# Mutations in a nanobody designed against CutA

The target is the divalent-cation tolerance protein CutA from Halobacteria. The site considered here is a largely helical surface with adjoining loops.

Target sequence: MSPIAVSIGVPDEDDARELSRTLVEERIAAGTRTTSGLSHYRWAGSVHERTYWTVTAFTTSDQLDLLYELVDGMHDDDLPGITYTEIDASEAYLDWIDDGTGRDGD

Starting nanobody: QVQLVESGGGLVQAEGSLRLSCLVSGDVDLLDDVGWYRQAPGKQREFVARIFREDIRMYADSVRGRFTISKDNSKKTLYLQMGSLQPEDTAVYYCRLKDGGTYWGQGTQVTVSS

This is the structural model for those sequences.
């Protein structure tokens, strides 16, 4: 299993908070970080500007399918802004990620 | 054809409790991705609670600790136990099933008086 950082964009603070809490509580991620900032993006033929929220989840690659399903259920019909990258870190930090992720039977 | 029918709504005083039910009928094997949403007048529909996979439960922060979602696969029924109800919980509550597509019930009104 590869250690990854997953970036998840959500449009409001309450959704970000609930996603962040659920990811850790359900052991889909070992930890999360939530930030907000100005976003520009093209959608439906126009460029939009809004404040957007990003939840960054530190997890392992075997959790991606579950994470996609969780996020899809939070938003009815939009393309979820989920990206991820393989990461490196100290051995202790990687162990912490591995120890904090994974559900029984995963 | 899949149908969802909510029941259990009504008028209740603040700090009271209600239990909502959602009966799922039609060609559905398991309730793998089911949830409750609500819509108050003049507001967009918002997430309340969800079960997906067998045992992952999510709650909106505003209801965590007060509401409990559960299901009975053999009865094809989804439940929402609502406790410590407040006037802010007043809304039409909808159940949702995600099973190849998205299916919604017609909703049940919950009204919490002060």
């Amino acid at each position: 299993m590869s250690p990854i950082a997953v970036s998840i964009g959500v449009p409001d603070e309450d959704d970000a908070r609930e996603l962040s809490r659920t990811l850790v509580e359900e052991r889909i991620a070992a930890g999360t970080r939530t930030t907000s900032g100005l976003s520009h993006y093209r959608w439906a033929g126009s460029v939009h500007e809004r404040t957007y929220w990003t939840v960054t989840a530190f997890t392992t690659s075997d959790q991606l399918d579950l994470l996609y399903e969780l996020v899809d259920g939070m938003h009815d019909d939009d393309l979820p802004g989920i990206t991820y990258t393989e990461i490196d870190a100290s051995e202790a930090y990687l162990d912490w990620i591995d120890d904090g992720t994974g559900r029984d039977g995963d | 054809q899949v149908q969802l029918v909510e029941s259990g709504g009504g008028l209740v005083q603040a700090e009271g409790s209600l239990r909502l039910s959602c009966l799922v009928s039609g060609d559905v094997d398991l309730l793998d991705d089911v949830g409750w949403y609500r819509q108050a007048p003049g507001k967009q529909r918002e997430f309340v609670a969800r079960i997906f996979r067998e045992d992952i439960r999510m709650y909106a922060d505003s209801v965590r600790g007060r509401f409990t979602i559960s299901k009975d696969n053999s009865k094809k029924t989804l439940y929402l136990q609502m406790g410590s109800l407040q006037p802010e919980d007043t809304a039409v509550y909808y159940c949702r099933l995600k099973d190849g597509g998205t299916y919604w019930g017609q909703g049940t009104q919950v009204t919490v008086s002060s």

All structures and outcomes are computed, and none has been confirmed by experiment. Residues are numbered sequentially along each chain, not by an antibody scheme. Mutations are always in the nanobody, and each variant is compared with the template, the best design so far. The starting nanobody has no reliably predicted position on CutA.

## Tyrosine in place of Phe52

This mutation adds a hydroxyl to a CDR2 ring that has no assignable contacts yet. The variant ranks lower than the template. Its placement is also uncertain, so contacts offer no explanation.

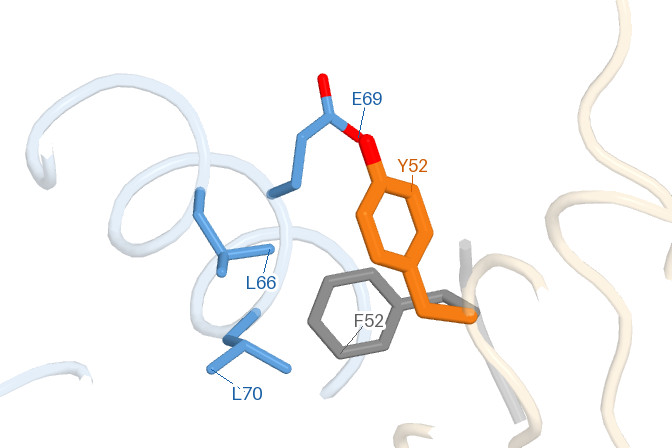
Tyrosine in place of Phe52 near target Leu66, Glu69 and Leu70, with the old side chain gray, the new one orange and target residues blue. Throughout, dashed lines are the polar contacts of just the one model drawn; some don't hold up in repeat predictions, and the text doesn't count them.

## Tyrosine in place of Arg53

The neighboring CDR2 arginine, likewise without known partners, gives way to a neutral ring. This variant scores below the template and remains without a dependable pose, leaving the cause open.

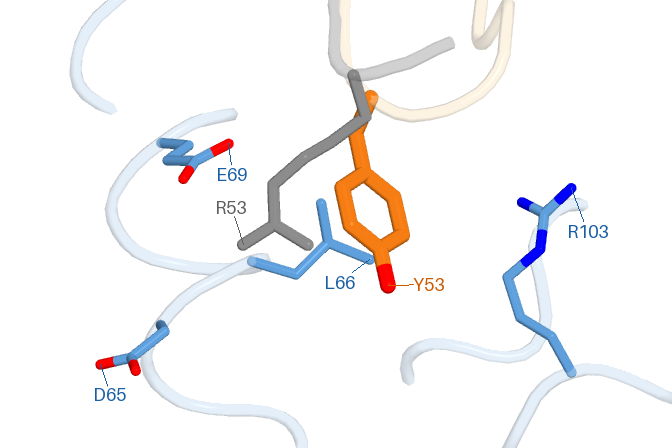
Tyrosine in place of Arg53, with target Asp65, Leu66, Glu69 and Arg103.

## Lysine in place of Ile56

A positive charge replaces a hydrophobic CDR2 side chain whose contacts are undefined. Binding is predicted to weaken. The complex is still too uncertain to show why.

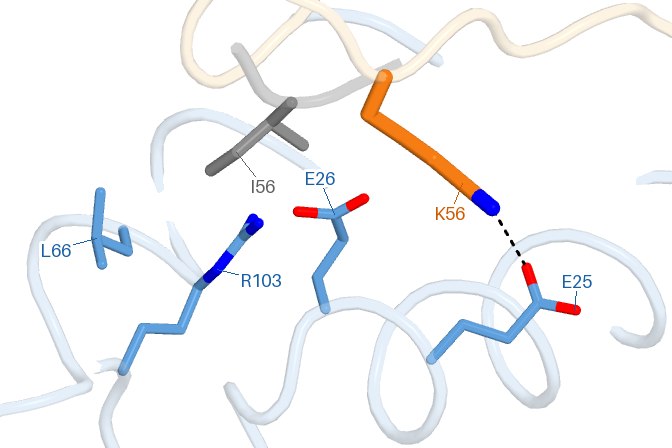
Lysine in place of Ile56, with target Glu25, Glu26, Leu66 and Arg103.

## Asparagine in place of Asp33 and tyrosine in place of Arg50

These mutations remove a negative charge from CDR1 and a positive one from CDR2, neither with an established partner. The variant ranks higher and becomes the template.

A credible pose now emerges, with Tyr50 resting on target Gly73 and Asn33 making no consistent contact. Glycine leaves the backbone exposed, which plausibly suits a flat ring, but this variant cannot separate the two mutations.

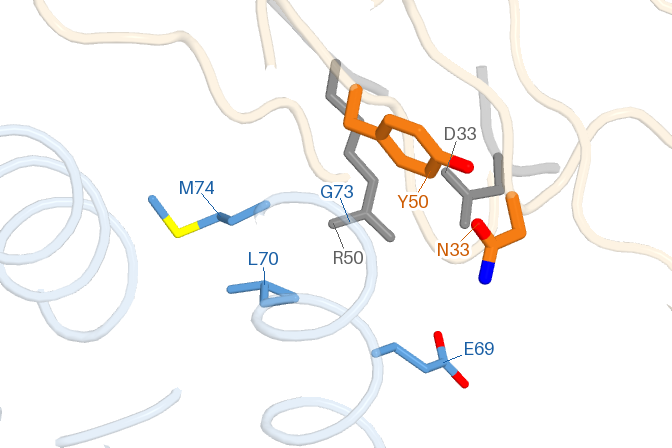
Tyrosine in place of Arg50, accompanied by asparagine in place of Asp33, with target Glu69, Leu70, Gly73 and Met74.

## Threonine in place of Met58

Met58 in CDR2 lies against target Glu18, Thr22, Leu70 and Met74. With threonine there, the variant scores about level with the template, which is retained.

Thr58 hydrogen-bonds to target Glu18 and Thr22, while nanobody Tyr37 and Arg96 gain hydrogen bonds to the backbone of target His75 and Asp72, respectively. These polar gains may just offset the lost packing.

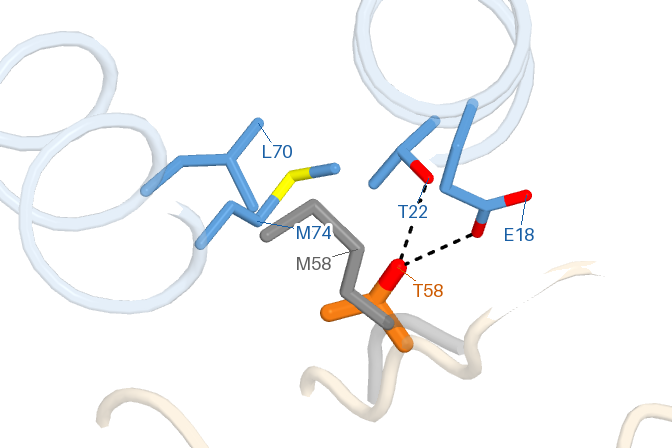
Threonine in place of Met58, with target Glu18, Thr22, Leu70 and Met74.

## Lysine in place of Tyr50 and glutamate in place of Asp55

Tyr50 covers target Gly73, and Asp55 in CDR2 forms a salt bridge with target Arg103. Together, the mutations are predicted to diminish binding.

Glu55 keeps the bridge, and Lys50 hydrogen-bonds to the backbone of target Glu69, Leu70 and Asp72. Elsewhere, despite some new packing, nanobody Phe52 leaves target Gly73, Tyr59 loses its backbone hydrogen bond to target Glu18, and Arg96 loses its bridge to target Asp76. These losses may outweigh the gains, though neither mutation can be singled out.

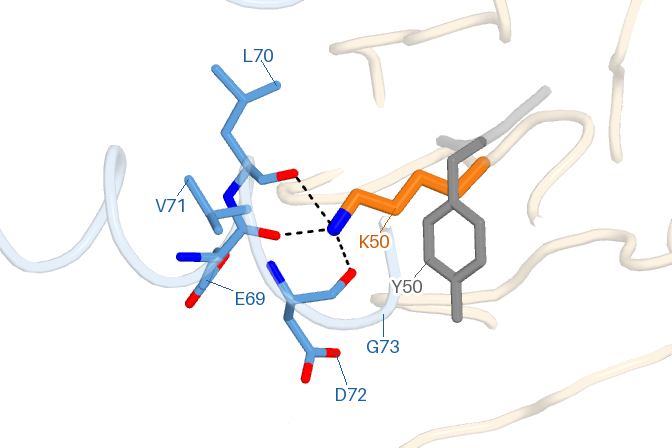
Lysine in place of Tyr50, with target Glu69, Leu70, Asp72 and Gly73.

## Glycine in place of Arg57

Arg57 in CDR2 only grazes target Thr22 and Glu26. The glycine variant ranks far lower and has no reliable pose. Such light contacts do not explain the drop; glycine may instead loosen a segment that positions neighboring interface residues.

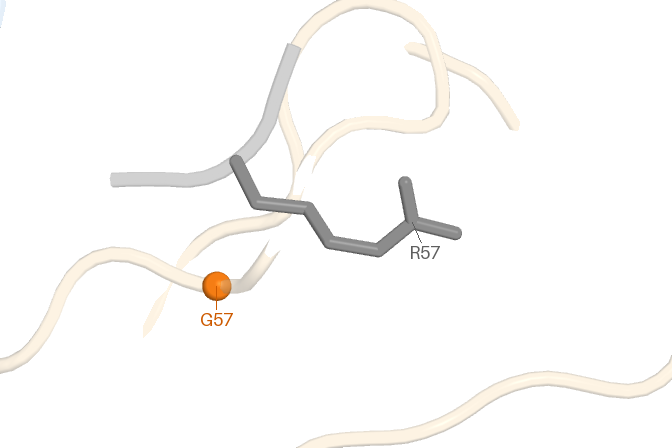
Glycine in place of Arg57, with no target residue close enough to draw.

## Arginine in place of Tyr59 and tryptophan in place of Arg96

The backbone of Tyr59 in CDR2 hydrogen-bonds to target Glu18, while Arg96 in CDR3 pairs with target Asp72 and Asp76. The double variant scores far below the template, and its placement becomes uncertain. Tryptophan cannot form those salt bridges, a likely cost, but the change at position 59 may also contribute.

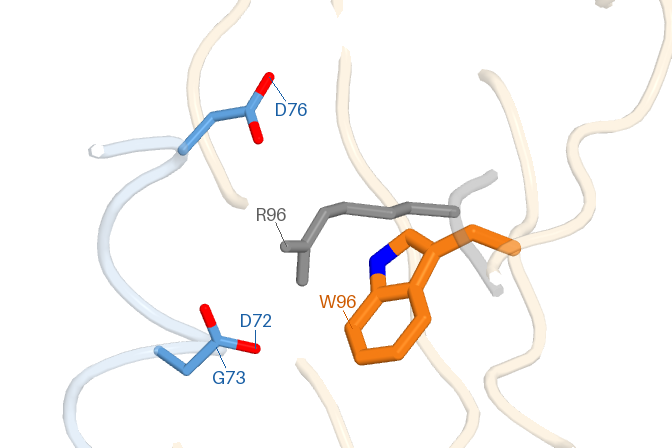
Tryptophan in place of Arg96, with target Asp72, Gly73 and Asp76.

## Tyrosine in place of Phe52, alongside Asn33 and Tyr50

In the current template, Phe52 sits against target Glu69, Leu70 and Gly73. Adding the hydroxyl is predicted to strengthen binding, and the variant becomes the template.

Tyr52 contacts target Leu66, Glu69 and Leu70. Nanobody Ile56 gains packing on target Leu70, Arg96 a hydrogen bond to the backbone of target Asp72, and Lys98 a salt bridge to target Glu69, while Arg53 loses its contacts. An unfavorable approach of nanobody Asp61 to target Glu18 also disappears. The same mutation ranks lower in the starting nanobody, so its benefit probably depends on an already settled pose.

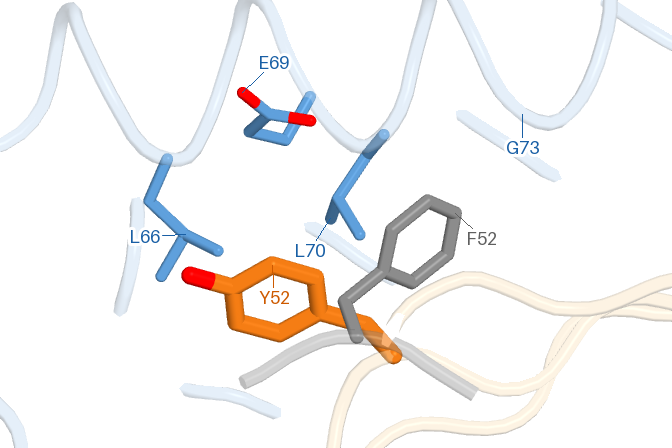
Tyrosine in place of Phe52, with target Leu66, Glu69, Leu70 and Gly73.

## Glycine in place of Tyr50 and asparagine in place of Asp55

This pair removes the ring on target Gly73 and the charge facing target Arg103. The variant is predicted to bind far worse, with no trustworthy pose remaining. Lost packing, the lost salt bridge or both could be responsible.

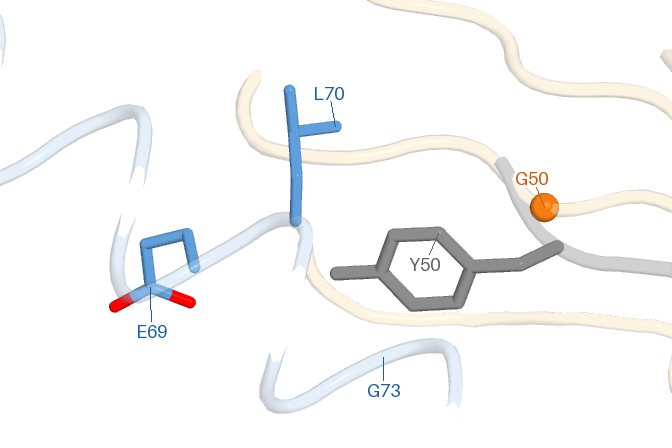
Glycine in place of Tyr50, with target Glu69, Leu70 and Gly73.

## Lysine in place of Tyr52

Tyr52 lies across target Leu66, Glu69 and Leu70. Lysine here ranks far lower, and the nanobody can no longer be placed with confidence. Although acidic residues are nearby, a flexible charged chain presumably covers the leucines less well than a ring.

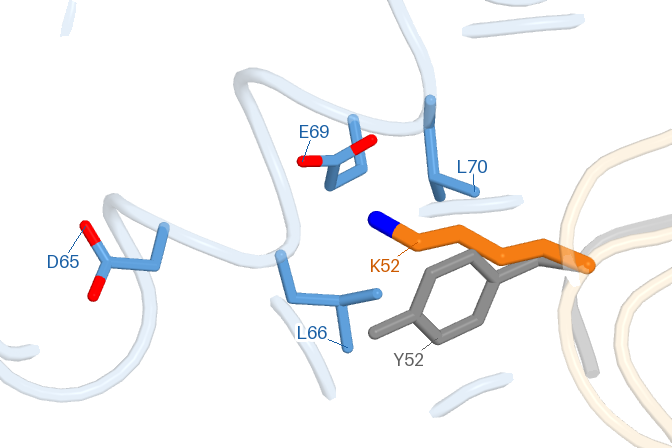
Lysine in place of Tyr52, overlaid on the template's pose, with target Asp65, Leu66, Glu69 and Leu70.

## Threonine in place of Met58, alongside Tyr52

Met58 still touches target Glu18, Thr22, Leu70 and Met74. In this background, threonine is predicted to boost binding and is carried into the new template.

Thr58 packs against the same residues. Framework Tyr37 gains hydrogen bonds to the backbone of target His75 and Asp76, plus packing on Asp76, while the nanobody's Tyr52, Ile56 and Lys98 release target Leu66, Leu70 and Glu69, respectively. The shorter side chain may let the framework settle closer. Unlike the earlier threonine variant, this one keeps the packing at position 58, which may account for the different outcome.

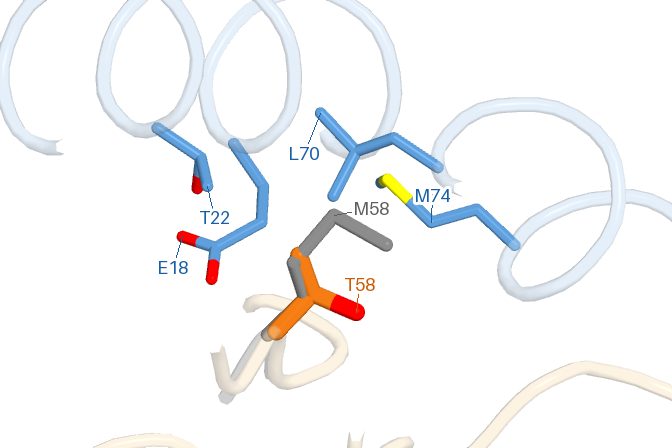
Threonine in place of Met58 in the Tyr52 background, with target Glu18, Thr22, Leu70 and Met74.

## Glutamine in place of Lys98

Lys98 in CDR3 rests against target Asp72 and forms a salt bridge with it. The neutral replacement scores below the template.

Gln98 only brushes Asp72. Nanobody Tyr52 gains a hydrogen bond to the backbone of target Met74, but Arg96 loses its own to Asp72 and Thr58 leaves target Leu70. The missing charge pair is a likely cause.

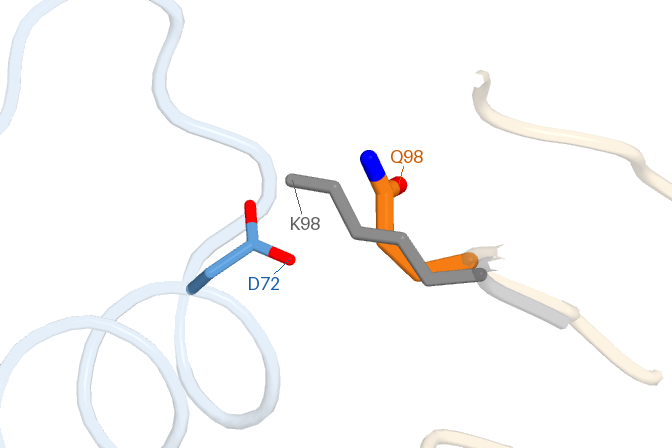
Glutamine in place of Lys98, with target Asp72.

## Asparagine in place of Asp32

Asp32 in CDR1 has no persistent contact with CutA. Predicted binding is essentially unchanged with asparagine, and the template stays. Asn32 also makes no steady contact, so the charge here appears to matter little.

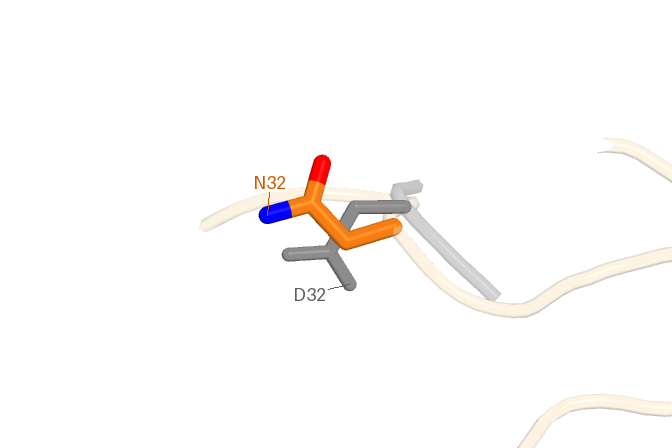
Asparagine in place of Asp32, with no target residue near enough to draw.

## Lysine in place of Arg96

Arg96 bridges target Asp72 and Asp76 and hydrogen-bonds to the backbone of Asp72. Lysine preserves the charge, yet the variant ranks far lower.

Lys96 keeps its interactions with Asp72 but loses Asp76. Arginine's broad guanidinium group can probably span both carboxylates in a way that a single amine cannot.

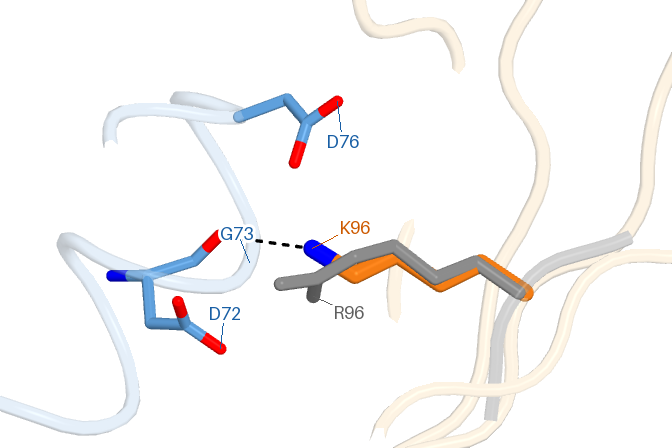
Lysine in place of Arg96, with target Asp72, Gly73 and Asp76.

## Arginine in place of Lys98

The reverse exchange replaces the lysine that both packs and pairs with target Asp72. It is predicted to weaken binding sharply.

Arg98 retains the salt bridge without the packing. Nanobody Tyr37 loses its hydrogen bond to target His75, and Thr58 its contact with target Leu70. Since glutamine also ranks lower, this position seems to need lysine's shape as well as its charge.

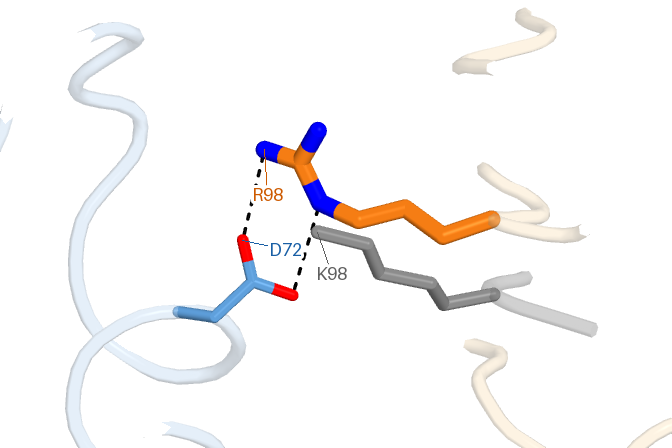
Arginine in place of Lys98, with target Asp72.

## Arginine in place of Tyr50

This mutation restores the starting residue where Tyr50 covers target Gly73. The variant scores far below the template and lacks a dependable pose. Because Asn33 remains, the result isolates the importance of Tyr50 in this template. Together with the lysine and glycine variants, it suggests that a neutral ring best suits this exposed backbone.

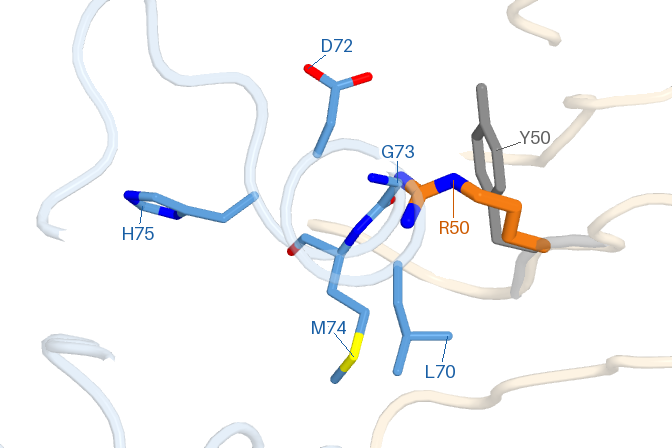
Arginine in place of Tyr50, overlaid on the template's pose, with target Leu70, Asp72, Gly73, Met74 and His75.

## Tryptophan in place of Tyr52

Tyr52 now contacts target Glu69, Leu70 and Gly73 and hydrogen-bonds to the backbone of Leu70. With tryptophan, the nanobody is predicted to bind far worse, and its position becomes uncertain. The larger ring system may not fit, and it lacks the hydroxyl. Aromatic character alone seems insufficient.

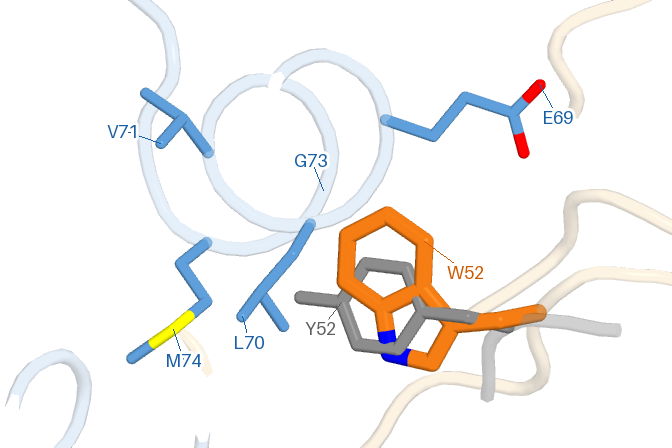
Tryptophan in place of Tyr52, with target Glu69, Leu70, Gly73 and Met74.

## The final design and what CutA favors

The best design overall carries Asn33, Tyr50, Tyr52 and Thr58. It ranks far higher than the starting nanobody and has a confidently predicted interface.

Final nanobody: QVQLVESGGGLVQAEGSLRLSCLVSGDVDLLDNVGWYRQAPGKQREFVAYIYREDIRTYADSVRGRFTISKDNSKKTLYLQMGSLQPEDTAVYYCRLKDGGTYWGQGTQVTVSS

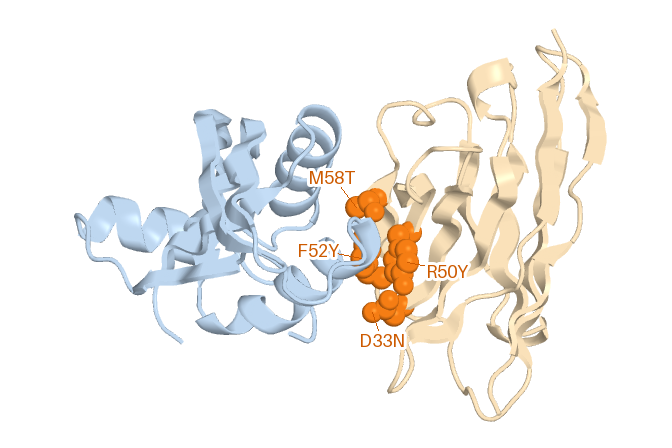
The final complex, with CutA pale blue, the nanobody pale orange and side chains that differ from the start as orange spheres.

The predictions favor tyrosines at nanobody positions 50 and 52, over the stretch from target Glu69 to Gly73. Beside them, compact Thr58 fits among target Glu18, Thr22, Leu70 and Met74. The benefits of Tyr52 and Thr58 both depend on the mutations already present.

At the acidic patch formed by target Asp72 and Asp76, the preference is for particular basic side chains: arginine at position 96 to reach both, and lysine at 98 to lie against Asp72.

Other modelled contacts are less well tested. In CDR2, Arg53 pairs with target Glu69, Asp55 pairs with target Arg103, Ile56 packs near target Leu66, and the Tyr59 backbone hydrogen-bonds to target Glu18. The framework adds Tyr37 along the backbone from target Gly73 to Asp76, Phe47 on target Met74, Trp104 on target Asp76, and Arg64 paired with target Glu18.

The predictions argue against basic side chains at nanobody positions 50 and 52, tryptophan at 52, glycine at 57, a neutral amide at 98, and exchanging lysine and arginine at 96 or 98. On this acidic surface, they favor positive charge only where the side chain's shape also fits.